The target is cystatin from Oncorhynchus keta.

Target sequence: GLVGGPMDANMNDQGTRDALQFAVVEHNKKTNDMFVRQVAKVVNAQKQVVSGMKYIFTVQMGRTPCRKGGVEKICSVHKDPQMAVPYKCTFEVWSRPWMSDIQMVKNQCES

Starting nanobody, numbered sequentially along the chain: EVQLLESGGGEVQPGGSLRLSCAASGFTFSSYPMSWYRQAPGKQREWVSIIGPNGWTDYAESVKGRFTISRDNAKNTLYLQMSSLRAEDTAVYYCARLLVDPGLPGPVEPEYYWGQGTLVTVKP

The predicted pose of the binder on its target:
Amino acid sequence: GLVGGPMDANMNDQGTRDALQFAVVEHNKKTNDMFVRQVAKVVNAQKQVVSGMKYIFTVQMGRTPCRKGGVEKICSVHKDPQMAVPYKCTFEVWSRPWMSDIQMVKNQCES
Amino acid sequence: EVQLLESGGGEVQPGGSLRLSCAASGFTFSSYPMSWYRQAPGKQREWVSIIGPNGWTDYAESVKGRFTISRDNAKNTLYLQMSSLRAEDTAVYYCARLLVDPGLPGPVEPEYYWGQGTLVTVKP
Repeated sequence: GLVGGPMDANMNDQGTRDALQFAVVEHNKKTNDMFVRQVAKVVNAQKQVVSGMKYIFTVQMGRTPCRKGGVEKICSVHKDPQMAVPYKCTFEVWSRPWMSDIQMVKNQCES
Repeated sequence: EVQLLESGGGEVQPGGSLRLSCAASGFTFSSYPMSWYRQAPGKQREWVSIIGPNGWTDYAESVKGRFTISRDNAKNTLYLQMSSLRAEDTAVYYCARLLVDPGLPGPVEPEYYWGQGTLVTVKP
């Protein structure tokens, strides 16, 4: 039978941070923007035991001054919202660390 | 037939320690991730910890730093070392194995084989 749903994930845990970074990388591969986007705010982070661990993130993504493929050393989200052009995304990442397997299973953002 | 048998529960004072054991049979223990769950009276069963075949572990936030999951694959036994126990830890503790093969291609809604449970009571 079913037992509890997703639970809170602690952003201080390395597994949670790695999952979010993986999602950010995968997200940037699919954008047409010449600039890298980073997490401006983690609205919610959850995890759920499945056949592995599924991480569920609700984030605001914002533009940085760094170009994709560029050499900028600091890639912080612009502080000015008109420059950052933030949007909300839901990412889901499925991880089986004992198999060295990590996959993006949801990448949905505001239109 | 998959069988999971928990032991080691008992009554303990706040701040105390207990070690739970789960004897597993009827499957290739070393191939499966194993979990501990718990259920307090009147509450839903909640996840406590997981250990993978290679020793990878994770914990619910409420127990992190106080509980340690481990396994002995030669003895087909799963363990939960509990320390710094609190009244909120009072529950029946269950050993669990996922019903599905861990090699499946996608995240699957969890279904479990369960033991009968072992009661841990932390006095207020």

All structures and outcomes here come from computed predictions of the interface, not from measurements.

Problem 1. Are W56Y, L99D and V100D together likely to strengthen binding?

Solution. Yes, likely; this candidate becomes the parent, the design that subsequent replacements build on and are compared with. In CDR3, V100 has no stable contact, whereas D100 forms a salt bridge with target R96 and a hydrogen bond to target W98. D99 only grazes target S51. In CDR2, the smaller Y56 still lies against target P97 and W98 but gives up M53. The predicted gain cannot be assigned to any one replacement.

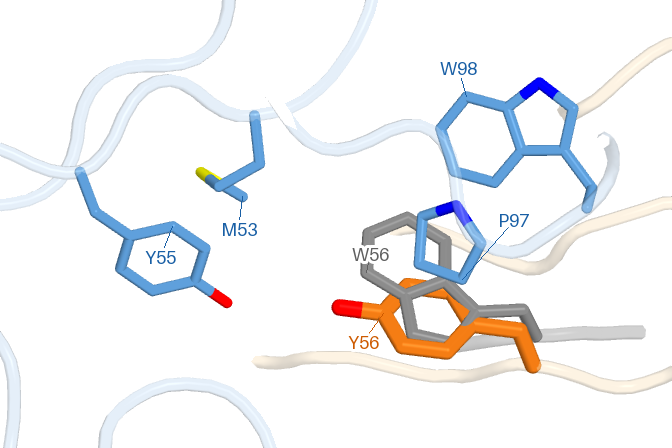
W56Y, with the old side chain gray, the new one orange, and target M53, Y55, P97 and W98 blue. Throughout, dashed lines are the polar contacts of just the one model drawn; the discussion ignores those that don't recur across predictions.

Problem 2. Is binding worse or better with L104A, G106Y and V108G?

Solution. Worse, by prediction, so the parent stays. Y106 reaches farther than glycine, hydrogen bonding to target E92 and touching target V105. However, G108 loses the backbone hydrogen bonds that V108 makes with target S51, and binder D100 loses its salt bridge. Glycine may loosen the loop, although its effect is not isolated.

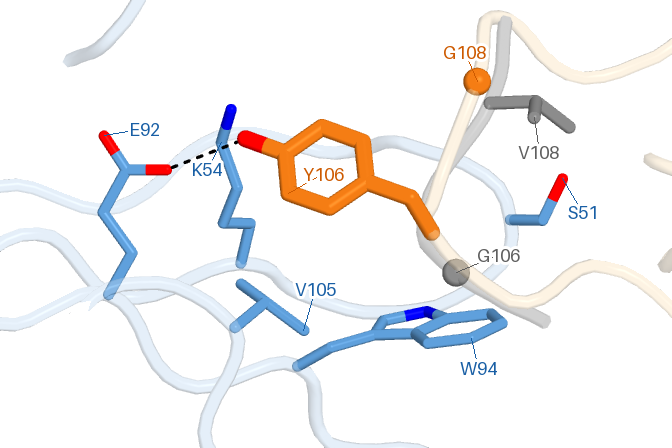
G106Y and V108G beside target S51, K54, E92, W94 and V105.

Problem 3. Evaluate how Y112F affects this binder compared with the parent.

Solution. It probably underperforms, though the prediction is uncertain, and it is not kept. Y112 rests against target L2 and V3 and hydrogen bonds to the V3 backbone. Phenylalanine, lacking the hydroxyl, keeps only the nonpolar contact with V3, and binder E109 lets go of target G1. The hydroxyl may help position the target's N-terminus.

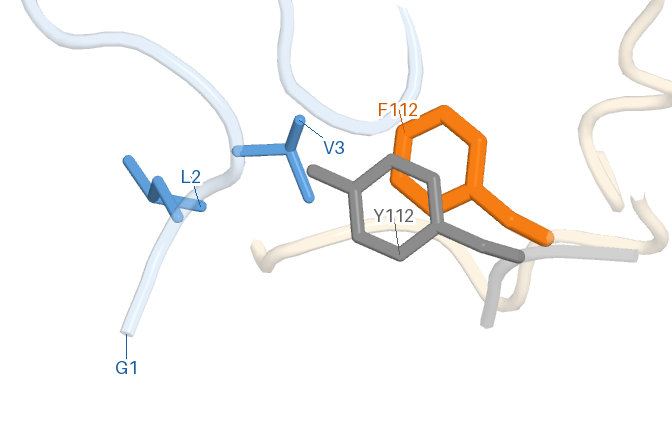
Y112F beside target G1, L2 and V3.

Problem 4. In which direction do D101W, P102Y and L104I push binding?

Solution. Sharply downward in the model; the parent stays. D101's backbone hydrogen bond with target R96 and P102's contact with target M99 disappear. The bulky rings return little: W101 merely brushes target S51, and neither Y102 nor I104 finds a lasting partner. Binder P107 also leaves target V50, suggesting a disturbed loop shape.

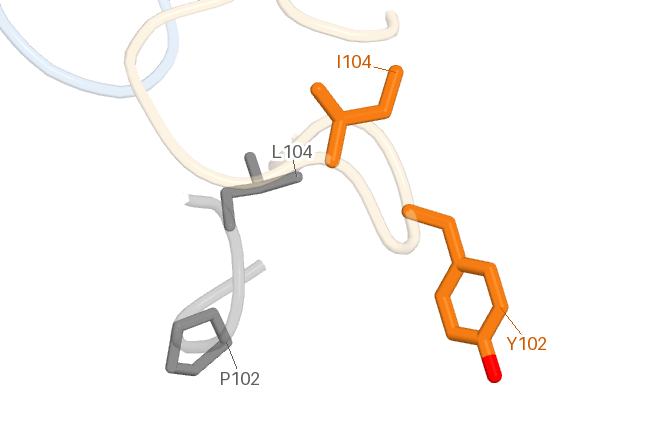
P102Y and L104I, with the old binder laid onto the new pose and no target residue close enough to draw.

Problem 5. Evaluate the effect of L104A on affinity for the target.

Solution. There is no discernible effect on predicted affinity, and L104 is retained. Leucine only skims target S51, W94 and R96, while alanine settles against W94. The longer side chain appears dispensable in this parent.

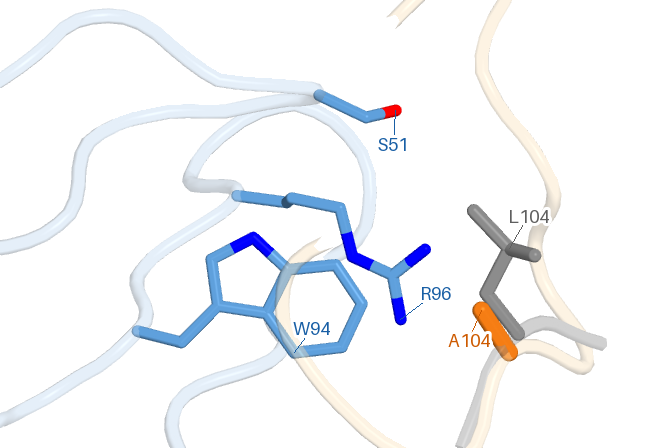
L104A beside target S51, W94 and R96.

Problem 6. Does P110Y leave binding unchanged?

Solution. No, predicted binding goes down, and the candidate is dropped. Proline sits against target V50; tyrosine meets target V3 instead. Binder R45 trades its V3 contact for a backbone hydrogen bond with target G4, and D100 loses its salt bridge. The larger ring seems to rearrange an already occupied area.

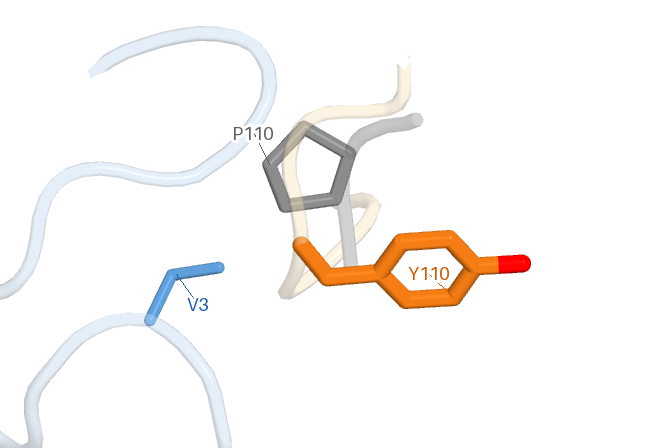
P110Y near target V3, with the old binder laid onto the new pose.

Problem 7. Is D100V likely to strengthen binding?

Solution. Yes, a slight gain is predicted, and this becomes the parent. Restoring valine exchanges the salt bridge to target R96 and the hydrogen bond to target W98 for contact with target S51. Charged groups pay a price for shedding water, which may offset the value of their bonds here.

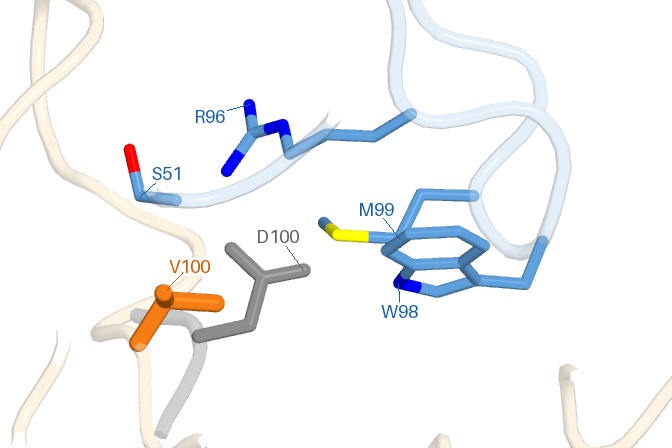
D100V beside target S51, R96, W98 and M99.

Problem 8. Is binding worse or better with V100D, L104A and P105K?

Solution. It is predicted to be worse, so the parent stands. D100 regains the bridge to target R96 while still touching S51, and binder positions 104 and 105 remain peripheral near target W94. Elsewhere, binder W47 loses target K47 and binder P102 loses target M99. Those losses may matter, but the local contacts do not explain the decline.

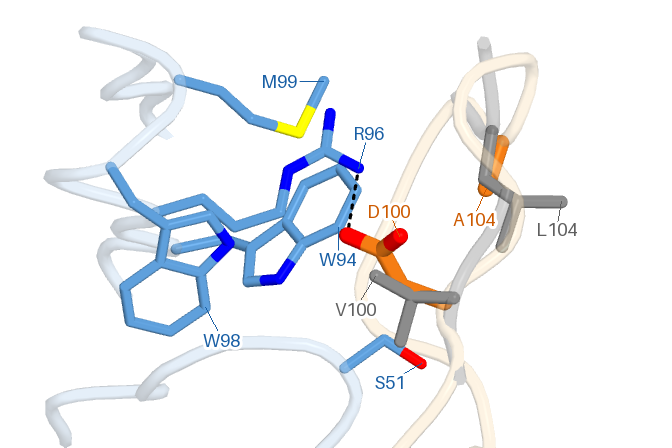
V100D and L104A beside target S51, W94, R96, W98 and M99.

Problem 9. Evaluate how F29V, V100D and P105K affect this binder compared with the parent.

Solution. The candidate is predicted to outperform it slightly and becomes the parent. D100 trades contact with target S51 for a salt bridge to R96, a hydrogen bond to W98 and contact with M99. K105 hardly reaches target W94, and position 29 in CDR1 has no stable contact before or after. Binder D101 gains a backbone hydrogen bond with target R96, and L104 closes against W94. The previous candidate shares V100D and P105K, so the difference lies with F29V, keeping L104, or both.

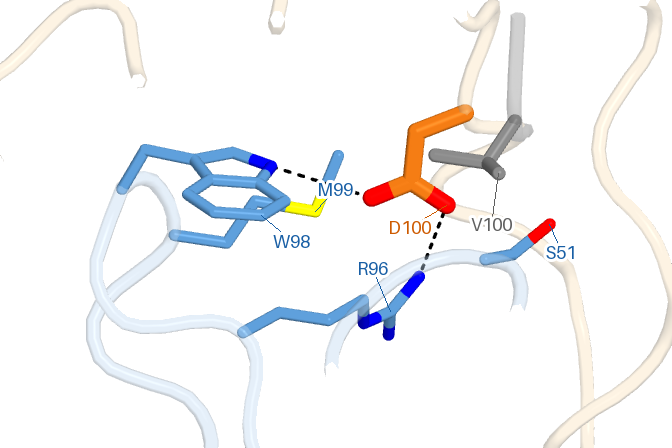
V100D beside target S51, R96, W98 and M99.

Problem 10. In which direction does P53L push binding?

Solution. Downward, by prediction; proline stays. Either residue at this CDR2 position touches target W98, but binder R45, D100 and E109 lose contact with target V3, M99 and G1, respectively. Proline's rigidity may help seat the binder in a way that leucine cannot.

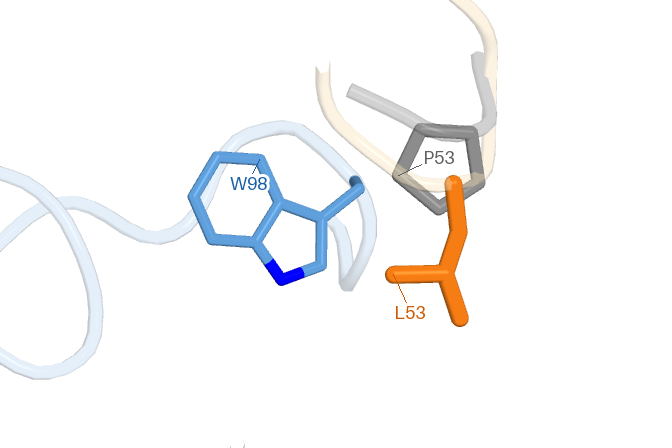
P53L beside target W98.

Problem 11. Evaluate the effect of P33V, P53I and P107N on affinity.

Solution. Predicted affinity decreases, and the parent is kept. V33 in CDR1 maintains contact with target W98, but I53 nearly loses it. P107 nestles among target V50, K54, W94 and V105, whereas asparagine keeps only K54, adding a hydrogen bond. That is plausibly a poor trade on a largely nonpolar patch, though the other replacements may contribute.

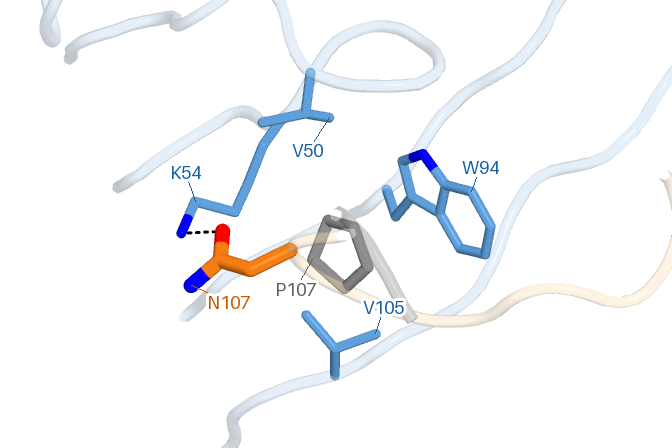
P107N beside target V50, K54, W94 and V105.

Problem 12. Do D58E, K105D and G106P leave binding unchanged?

Solution. No, modelled binding falls steeply, and none is kept. The local contacts do not explain it: E58 preserves the salt bridge to target K47, while D105 and P106 press closer to target W94 than their predecessors. Elsewhere, binder W47, I50 and N54 lose interactions with target K47, W98 and P97, respectively, suggesting poorer seating around CDR2.

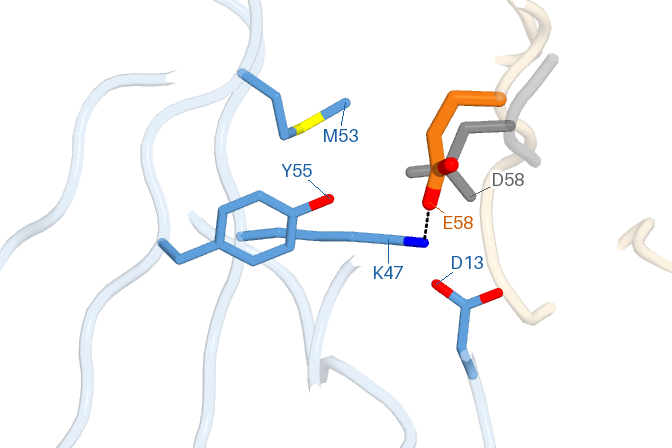
D58E beside target D13, K47, M53 and Y55.

Problem 13. Are I50E, P107K and V108Q likely to strengthen binding?

Solution. No, they are predicted to weaken it greatly, and the parent stays. The binder adopts a different pose. I50's contact with target W98, P107's nonpolar seat and V108's bonds with target S51 all vanish. E50 instead pairs with target K79, Q108 meets target K41 and V42, and K107 finds no stable partner. Charges at formerly nonpolar contacts probably disfavor the original fit.

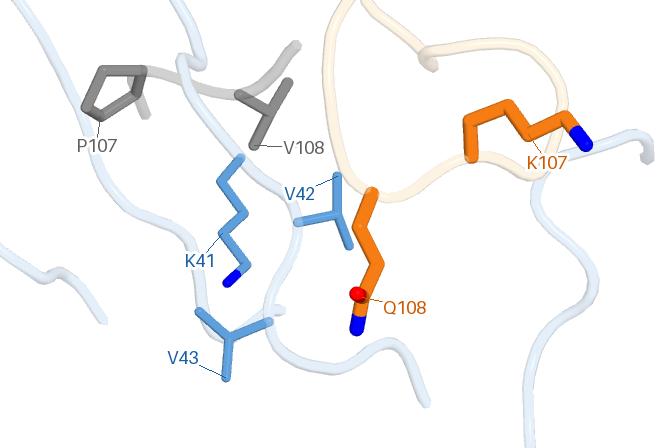
V108Q and P107K with target K41, V42 and V43, the old binder laid onto the new pose.

Problem 14. Is binding worse or better with D58Y?

Solution. Far worse, by prediction, so D58 stays. Tyrosine keeps contact with target M53, reaches P97 and removes a like charge near target D13, but sacrifices the salt bridge to target K47. Binder I50 and Y56 also part from target W98. Both charge and compact size may matter, since the earlier E58 candidate keeps the bridge yet fares badly, albeit with other replacements.

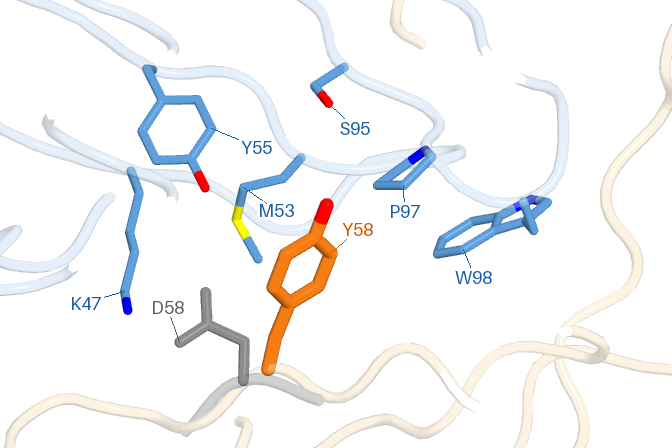
D58Y beside target K47, M53, Y55, S95, P97 and W98.

Problem 15. Evaluate how G106M, V108S and Y112W affect this binder compared with the parent.

Solution. It is expected to underperform and is set aside. Nonpolar contact grows: M106 covers target V50, K54 and W94, and W112 spreads from target V3 to L2, V49 and V50. Yet V108's hydrogen bonds with target S51 and Y112's with the V3 backbone are lost, as are those from binder N54 and Y59. Added bulk apparently fails to compensate.

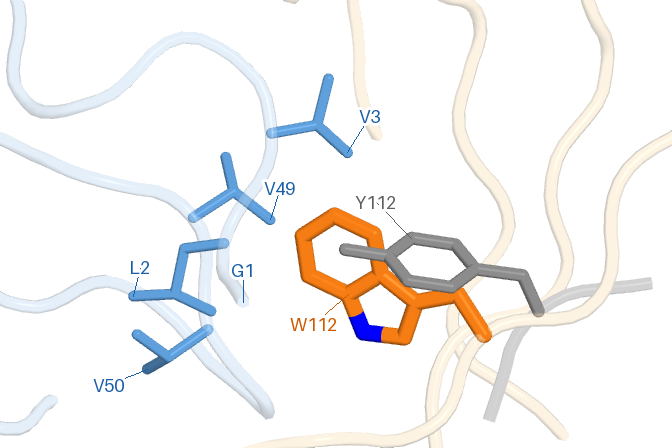
Y112W beside target G1, L2, V3, V49 and V50.

Problem 16. In which direction do G103D, G106E and V108G push binding?

Solution. Far downward in the prediction; the parent stays. D103, like glycine, has no lasting contact. E106 bridges to target K54 but approaches the like charge of target E92, and G108 retains only part of the hydrogen bonding with target S51. Binder W47, I50 and N54 again lose contacts. Repulsion and altered loop flexibility are plausible causes that this candidate cannot separate.

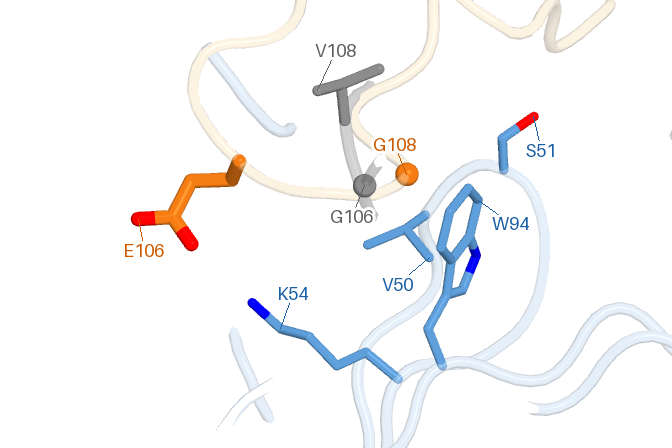
V108G and G106E beside target V50, S51, K54 and W94.

The best design is the candidate from Problem 9. It carries F29V, W56Y, L99D, V100D and P105K, has a confidently modelled interface, and is predicted to bind far better than the start.

Final sequence: EVQLLESGGGEVQPGGSLRLSCAASGFTVSSYPMSWYRQAPGKQREWVSIIGPNGYTDYAESVKGRFTISRDNAKNTLYLQMSSLRAEDTAVYYCARLDDDPGLKGPVEPEYYWGQGTLVTVKP

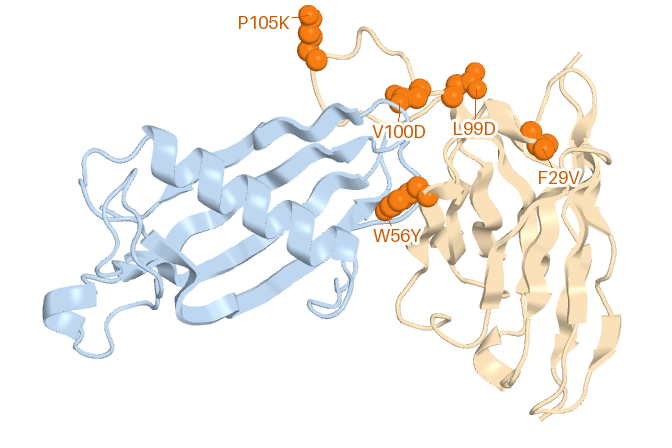
The whole final complex, with the target pale blue, the binder pale orange and side chains that differ from the start as orange spheres.

The predictions favor a binder that surrounds target W98 with P33, I50, P53, N54 and Y56, and places a short acidic D58 opposite target K47. In the framework, aromatic W47 covers target M7, V49 and M53, while Y37, R45 and W114 enclose target V3. Binder Y112 joins them, probably helped by its hydroxyl.

In CDR3, the predictions favor compact nonpolar P107 and P110 against target V50, and V108 holding its backbone against target S51. Position 100 accepts aspartate or valine, and 104 tolerates alanine in at least one background. Avoid leucine at 53 and tyrosine at 58 or 110. Combined replacements also argue, less directly, against charges at 50 or 107, large rings at 101 and 102, and replacing G106 or V108. A new local contact tends not to pay when established ones are lost elsewhere.